Designing a nanobody against ribosomal protein bL21

The target, large ribosomal subunit protein bL21: MYAIIKTGGKQIKVEEGQTVYIEKLAAEAGETVTFEDVLFVGGDNVKVGNPTVEGATVTAKVEKQGRAKKITVFRYKPKKNVHKKQGHRQPYTKVTIEKINA

The starting nanobody: QVQLVESGGGLVQAGDSLTLSCAASGRTDSIILSGWFRQHPGKEREFVASIEVDKYKPYYADSVKGRFTISRDDVKNMVYLQMNSLKPEDTAVYYCAAFDFSESYSSYEFSAYWGQGTQVTVSS

Predicted starting complex, target first:
Amino acid sequence: MYAIIKTGGKQIKVEEGQTVYIEKLAAEAGETVTFEDVLFVGGDNVKVGNPTVEGATVTAKVEKQGRAKKITVFRYKPKKNVHKKQGHRQPYTKVTIEKINA
Amino acid sequence: QVQLVESGGGLVQAGDSLTLSCAASGRTDSIILSGWFRQHPGKEREFVASIEVDKYKPYYADSVKGRFTISRDDVKNMVYLQMNSLKPEDTAVYYCAAFDFSESYSSYEFSAYWGQGTQVTVSS
């Protein structure tokens, strides 16, 4: 069984026991968070949201708050003839999916 | 965009068999799941059967297990529902569905696509 949830304006596919990195939440490590924006549940009994699956939730444990490593990105775009250099450290929350309640 | 067209519905008698077909066209390479849903008069759509695209693993609602078989033809982009031992309770509009979860820009995007529906009527 898996779910597609929406958090921080992004959609992610999650399974129970999976560790994922998501858009930063205002939560402390060790807290349990509940995602209510469940768009789809797949597996034994498919449930399709309109736009969300009514009554479905996903619970997760916050493992840590962090920021991705800084990277420099060279972007070559032949049609635009643009050289682009980016330094970026995306804030994130690392969570472990505990239960999909569908 | 994905377009779905059902065919094969009709009027049959209890105990008969019927095969529904669903043709998919358009951008089909990111579909993760195909399926069939049905809607009885005055009710919400209910799940009937699904098949995972990459694993070909089928799933069935309890009410149709052992009687219905879902299958997929990847070359033709077709999904089939073989319905055996039909009962009057199977009377409904049957909808083909396809579910897409693919990367768009910087994030993934879920989309559900539905066919127009095909009527199945099972007389006693």

The site combined hydrophobic target residues (Ile4, Ile12, Phe40, Val46 and Val48), polar strand residues (Tyr2, Lys10, Gln11 and Lys13) and a loop through Gly43 and Asp44. The starting binder covered the hydrophobic surface with Phe99, Phe101 and Phe110 from CDR3, Leu33 from CDR1, and Phe37, Phe47 and Trp114 from the framework, while Tyr59 in CDR2 lay against the loop.

All structures and outcomes here were computed rather than measured, each effect reflecting how a predicted interface was rated. Numbering is sequential along each chain and follows no antibody scheme. Every swap was made in the binder, on the best sequence so far, called the working design.

1. In terms of predicted binding, Tyr59→Trp, Ser106→Asn, Tyr108→Arg and Phe110→Leu were a large step backward from the starting design. Phe110 had rested on target Ile4 and Phe40, with a backbone hydrogen bond to Gln11, and Tyr59 had lain against target Gly43 and Asp44. The variant could not be placed reliably, and no single swap could be blamed.

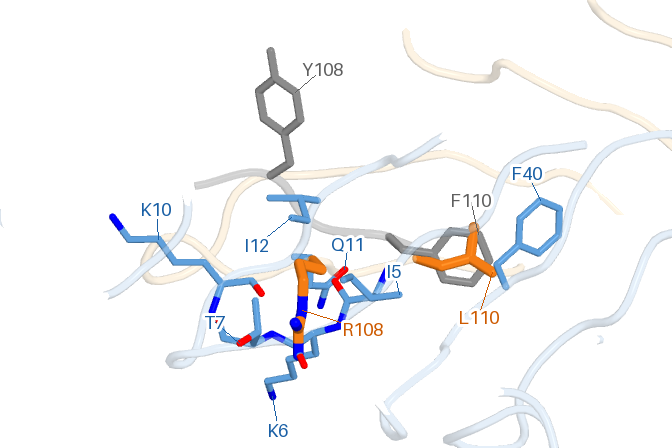
Phe110→Leu and Tyr108→Arg on the earlier pose near target Lys10, Gln11 and Phe40, with old side chains gray, new ones orange and target residues blue. Only one of the repeated predictions is pictured each time, with dashes for its possible hydrogen bonds; the text follows the consensus of the predictions, so the two can differ.

2. As far as binding the target went, Ile32→Val, Leu33→Trp, Phe99→Val and Phe110→Asn were predicted to be highly detrimental. Binder Leu33, Phe99 and Phe110 had all met target Phe40. No dependable pose emerged, but removing two rings while enlarging a neighbor plausibly spoiled the fit around that residue.

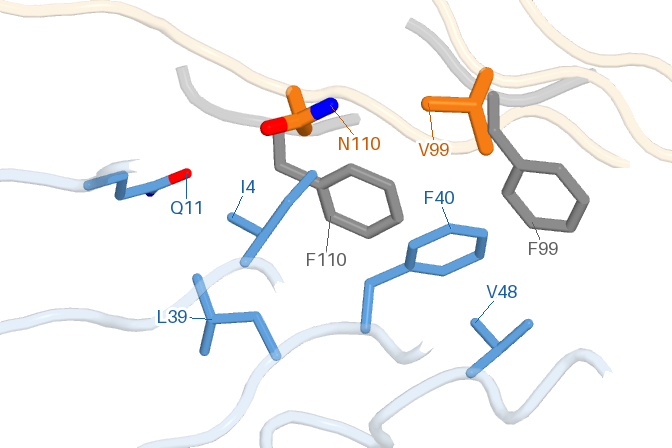
Phe110→Asn and Phe99→Val, overlaid on the earlier pose beside target Ile4, Gln11, Phe40 and Val48.

3. When Ser50→Ala, Phe99→Val, Ser107→Gly and Glu109→Phe went into the binder, predicted affinity fell. Phe99 had covered target Phe40 and Val48, and Ser107 had leaned on target Lys10; the other two positions only grazed the surface. Valine may have been too short to replace the ring, though the new pose was too uncertain to tell.

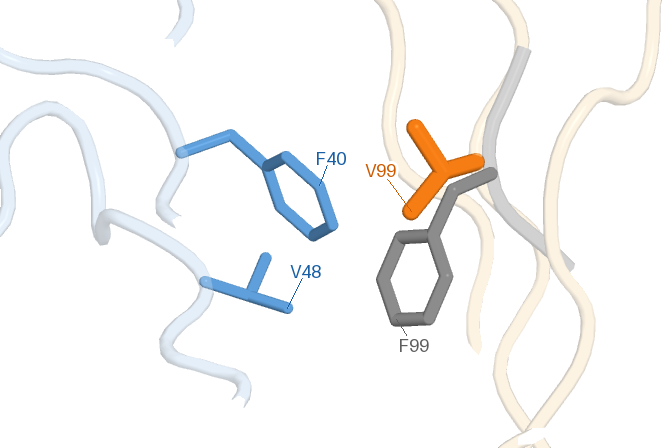
Phe99→Val beside target Phe40 and Val48.

4. In terms of modelled binding, Lys55→Arg with Glu109→Val was an improvement, and this became the working design. Position 55 made no lasting target contact before or after, and position 109 only brushed target Gln11 in either form. The contacts did not explain the gain.

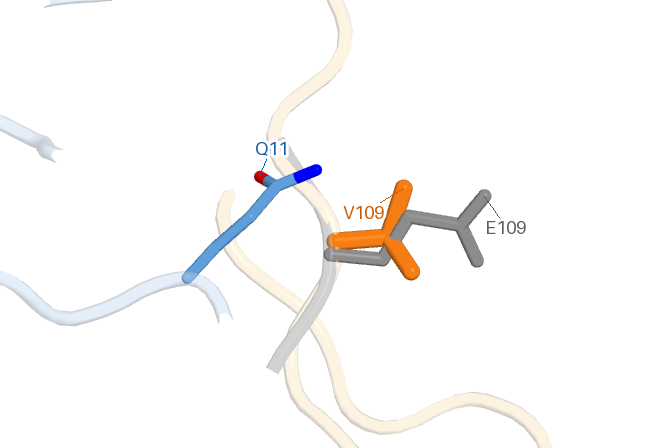
Glu109→Val beside target Gln11.

5. For binding the target, Ile32→Phe, Tyr59→Thr, Phe99→Tyr and Phe101→Met were computed to be strongly detrimental. Phe101 had spanned target Ile4, Gln11, Ile12 and Lys13, while Phe99 had covered target Phe40 and Val48. Three aromatic contact residues changed at once, and the variant had no trustworthy pose from which to read their effects.

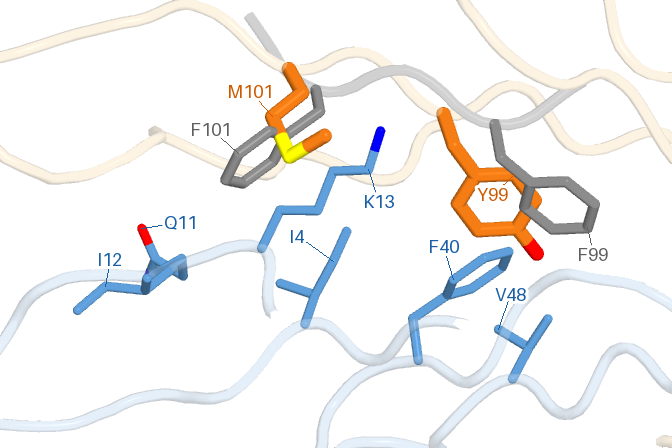
Phe101→Met and Phe99→Tyr among target Ile4, Ile12, Phe40 and Val48.

6. With Tyr59→Phe, Phe99→Gln, Val109→Arg and Phe110→Tyr in the binder, expected affinity fell sharply. Phe99 and Phe110 had both pressed against target Phe40. The new arrangement was uncertain, but an amide and a hydroxyl may have been costly there, since buried polar groups need partners to replace the water they lose.

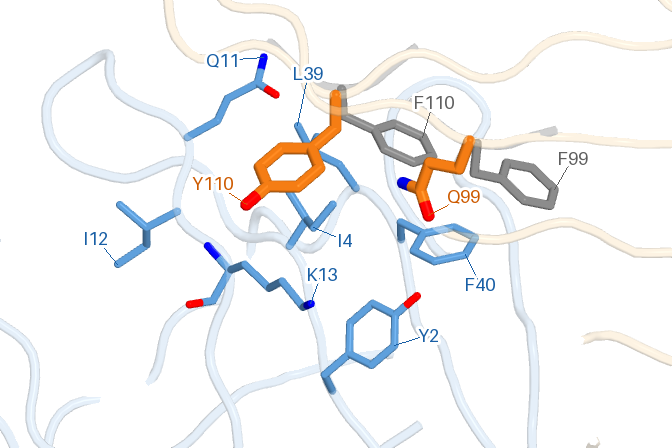
Phe110→Tyr and Phe99→Gln, set on the earlier pose near target Ile4, Gln11 and Phe40.

7. In predicted binding, Ile32→Val, Glu52→Phe, Phe99→Ile and Phe101→Ala were a long step back from the working design. Ile32 and Glu52 had only skimmed target Tyr2, whereas the two phenylalanines had covered much of the hydrophobic surface. Losing those rings was the likelier cause, although no reliable pose was available to confirm it.

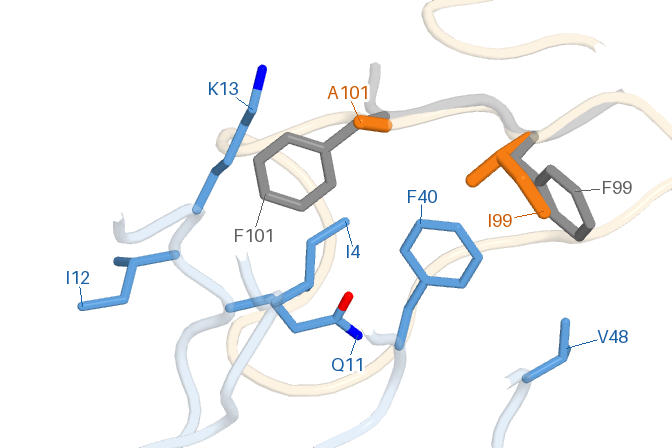
Phe101→Ala and Phe99→Ile, superimposed on the earlier pose by target Ile4, Ile12, Phe40 and Val48.

8. As far as modelled binding went, Phe101→Ser alone was severely detrimental. The ring had lain across target Ile4 and the strand from Gln11 to Lys13, and without it the binder could not be positioned with confidence. A small polar side chain presumably could not replace that broad nonpolar contact.

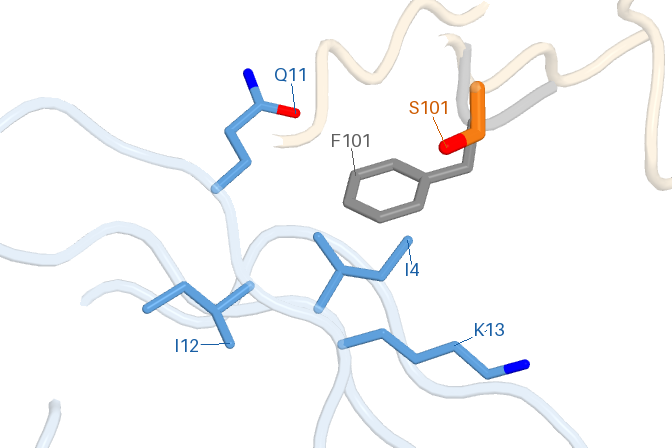
Phe101→Ser facing target Ile4, Gln11, Ile12 and Lys13.

9. When Leu33→Asn went into the binder, predicted affinity rose greatly. Leucine had touched target Phe40 and Val46; asparagine kept only the Phe40 contact. However, binder Glu52 now settled against target Tyr2 and hydrogen-bonded to both Tyr2 and the Gly43 backbone. A polar residue at 33 seemed to help its neighbor engage this polar edge of the site. The swap was carried forward.

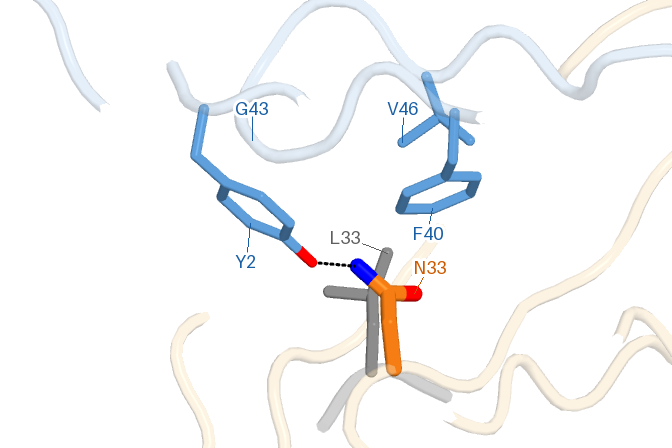
Leu33→Asn among target Tyr2, Phe40, Gly43 and Val46.

10. In terms of computed binding, Ile32→Leu was a major step backward. Ile32 by now rested on target Tyr2, but leucine held no stable contact. Binder Glu52 also lost its hold on Tyr2, and Asn33 left target Phe40. New contacts from Phe47 to target Asn45 and Phe101 to target Phe40 did not compensate. Because leucine and isoleucine are isomers, the position of the branch probably mattered.

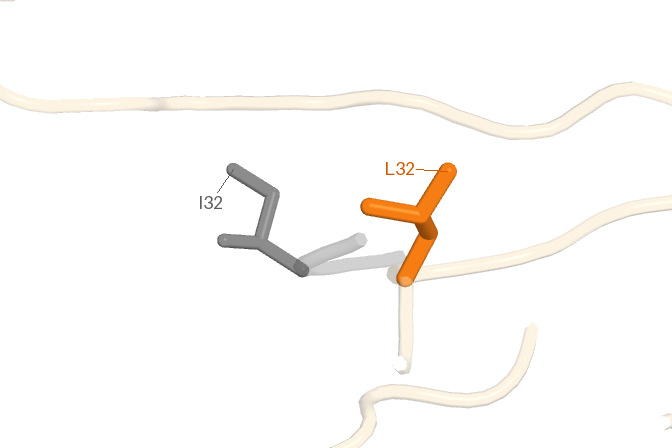
Ile32→Leu, with the old binder laid onto the new pose and no target residue drawn.

11. For binding the target, Asn33→Glu, Asp54→Glu, Tyr105→Gly and Ser106→Asp were predicted to be beneficial, and all four entered the working design. Position 33 left target Phe40 to lie against Gly42 and hydrogen-bond to Tyr2 and the Gly43 backbone, taking over those bonds from binder Glu52. Ser50 also bonded to that backbone, Ile32 reached target Lys13 and Phe47 met target Asn45, while Phe110 lost target Leu39. A carboxylate is well suited to accepting bonds from a hydroxyl and a backbone amide. The other swapped positions made no steady contact, so Glu33 was the likeliest contributor, but it was not tested alone.

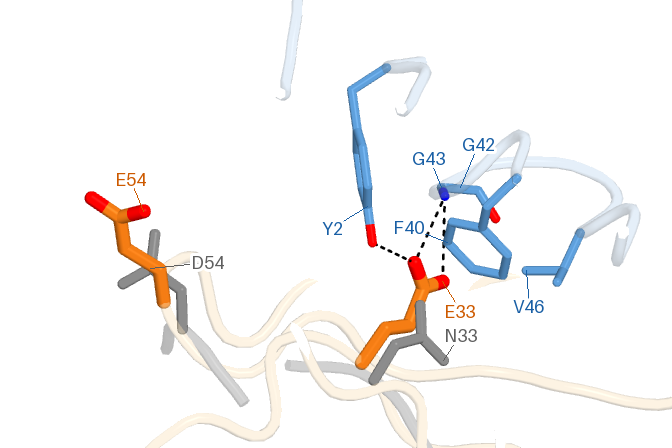
Asn33→Glu and Asp54→Glu, shown with target Tyr2, Phe40, Gly42 and Gly43.

12. Once Ile32→Phe, Glu33→Gly, Phe101→Val and Tyr108→Asn were introduced, modelled affinity dropped steeply. Glycine lost every contact of Glu33, and Val101 barely reached target Ile4. Binder Ser50 lost its bond to target Gly43, and a salt bridge that Arg55 had by then formed with target Glu15 disappeared. Phe32 spread over target Tyr2, Ile4 and Phe40, and Asn108 met target Gln11, but these apparently could not offset the losses.

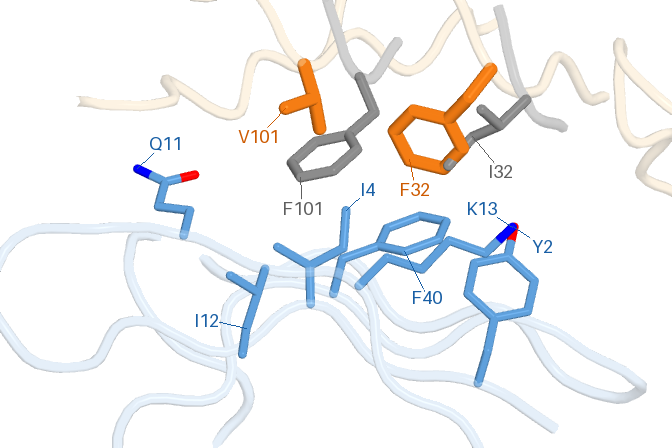
Ile32→Phe and Phe101→Val among target Tyr2, Ile4, Lys13 and Phe40.

13. In expected binding, Ile32→Leu, Phe99→Tyr, Val109→Leu and Ala112→Leu were a large step back from the working design. Ile32 had contacted target Tyr2 and Lys13, and Phe99 had sat among target Phe40, Val46 and Val48; the other two positions were marginal. The new pose was unreliable, but Ile32→Leu had already fared badly alone and may have contributed again.

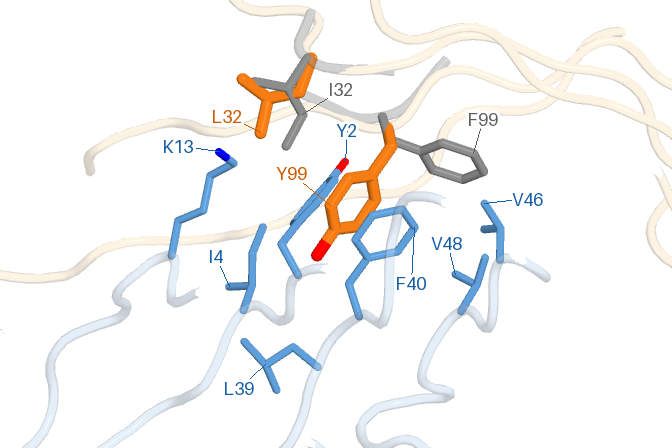
Phe99→Tyr and Ile32→Leu, placed on the earlier pose near target Tyr2, Lys13, Phe40 and Val48.

14. As far as predicted binding went, Phe99→Tyr by itself was highly detrimental. Tyrosine still touched target Phe40, Val46 and Val48, but the binder shifted its pose. The added hydroxyl probably fitted poorly among these nonpolar side chains, so keeping the same neighbors did not mean keeping the same fit.

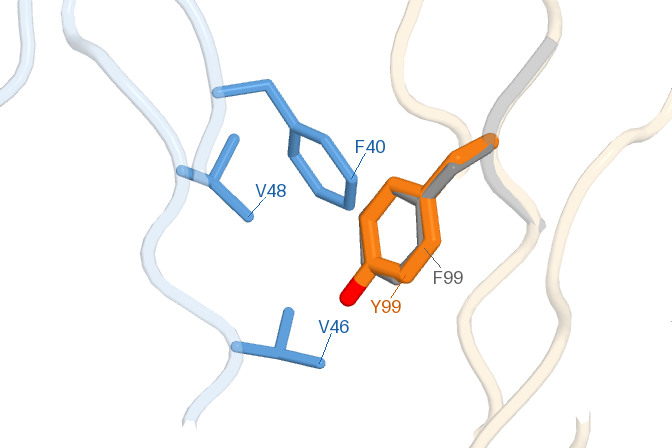
Phe99→Tyr against target Phe40, Val46 and Val48.

15. When Glu33→Ile, Ser50→Met, Arg55→Tyr and Tyr59→His were put in, computed affinity fell a long way. Ile33 and Met50 leaned on target Phe40 and Val46 respectively, in place of the hydrogen bonds to Tyr2 and Gly43. The salt bridge to target Glu15 vanished, and binder Ile32 lost its contacts. His59 did hydrogen-bond to target Asp44 and the Gly43 backbone, but trading the other polar interactions for hydrophobic ones appeared to cost more.

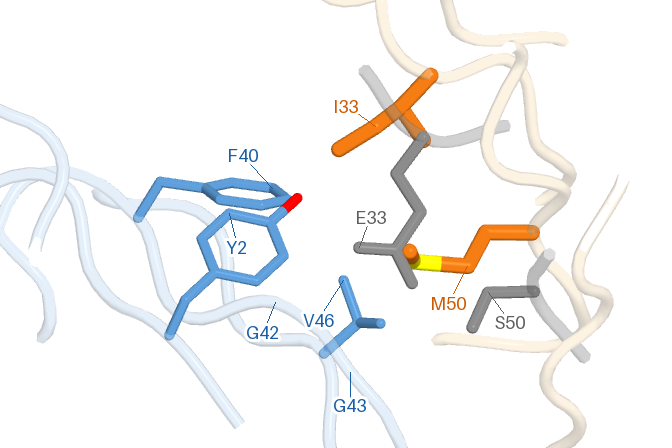
Glu33→Ile and Ser50→Met near target Tyr2, Phe40, Gly43 and Val46.

16. In terms of modelled binding, Tyr59→His, Phe99→Tyr, Val109→Ile and Phe110→Tyr were a severe setback. Both phenylalanines had faced the hydrophobic surface around target Phe40, and both now carried hydroxyls. No credible pose resulted. Phe99→Tyr could have accounted for the loss, leaving the effects of the other swaps unresolved.

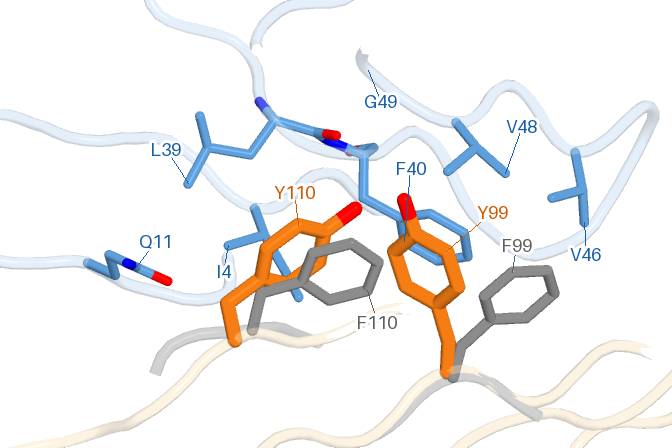
Phe110→Tyr and Phe99→Tyr, overlaid on the earlier pose by target Ile4, Gln11, Phe40 and Val48.

17. For binding the target, Ser50→Ala with Arg55→Lys was predicted to be about neutral, and the working design was retained. Alanine gave up the hydrogen bond to the backbone of target Gly43, while lysine preserved the salt bridge to target Glu15. Binder Glu33 gained packing against target Tyr2, as did Ser107 against target Lys10. The serine bond therefore seemed dispensable, or readily compensated.

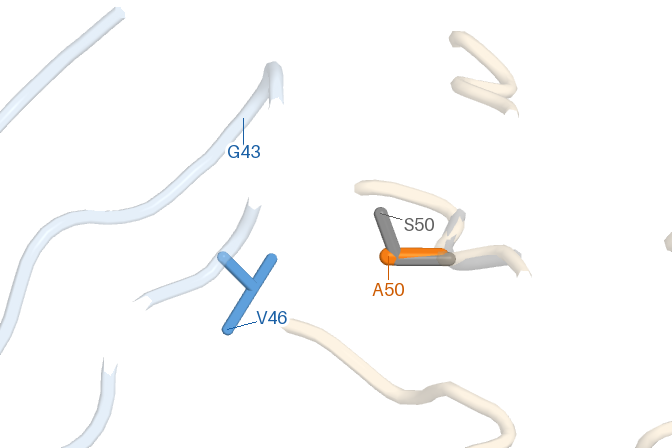
Ser50→Ala beside target Gly43 and Val46.

18. With Ile32→Leu, Tyr59→Asn, Phe99→Gly and Ala112→Met in place, predicted affinity fell sharply. Ile32 had touched target Tyr2 and Lys13, Tyr59 had lined the target loop, and Phe99 had covered target Phe40, Val46 and Val48. The variant's placement was uncertain, but glycine left no side chain for that hydrophobic patch, one likely source of the loss.

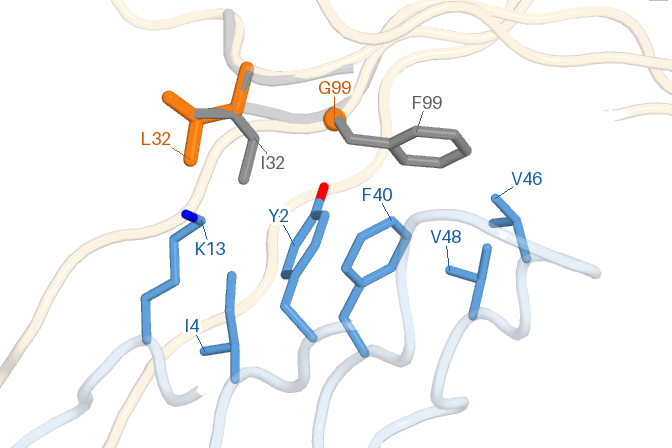
Ile32→Leu and Phe99→Gly, set on the earlier pose near target Tyr2, Lys13, Phe40 and Val48.

The best overall was design 11, predicted to bind far better than the start and modelled with a confident interface. It carried Leu33→Glu, Asp54→Glu, Lys55→Arg, Tyr105→Gly, Ser106→Asp and Glu109→Val, accumulated through designs 4, 9 and 11.

Its sequence: QVQLVESGGGLVQAGDSLTLSCAASGRTDSIIESGWFRQHPGKEREFVASIEVERYKPYYADSVKGRFTISRDDVKNMVYLQMNSLKPEDTAVYYCAAFDFSESGDSYVFSAYWGQGTQVTVSS

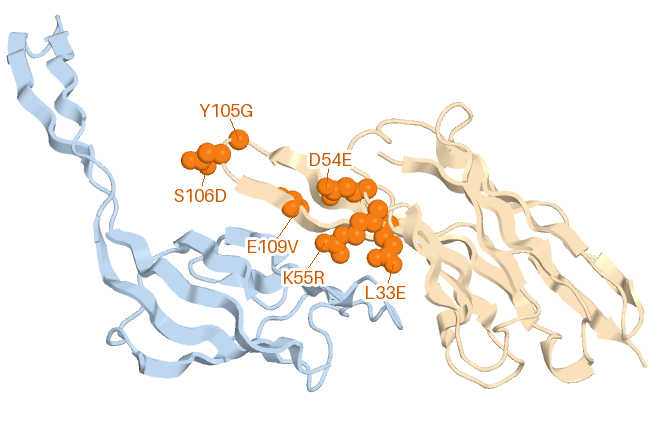
The whole final complex, with the target pale blue, the binder pale orange and side chains that differ from the start as orange spheres.

The predictions favored a binder with an aromatic center and a polar edge. At the center, Phe99 covered target Phe40, Val46 and Val48; Phe101 covered target Ile4 and Gln11 through Lys13; and Phe110 joined target Ile4 and Phe40, with a backbone bond to Gln11. Single swaps supported phenylalanine at 99 and 101, whereas Phe110 was only changed in company. Framework Phe37, Phe47 and Trp114 extended this surface over target Val46 and Val48.

At the edge, the predictions favored isoleucine at 32 against target Tyr2 and Lys13, and a polar side chain at 33, with glutamate in the best design bonding to target Tyr2 and Gly43. Binder Glu52 and Tyr59 lined the same loop. Either arginine or lysine at 55 could pair with target Glu15, and position 50 appeared to accept serine or alanine. The changes to avoid, by these predictions, were adding a hydroxyl at 99, replacing the central rings with small or polar side chains, moving the branch at 32, and returning a hydrophobic residue to 33.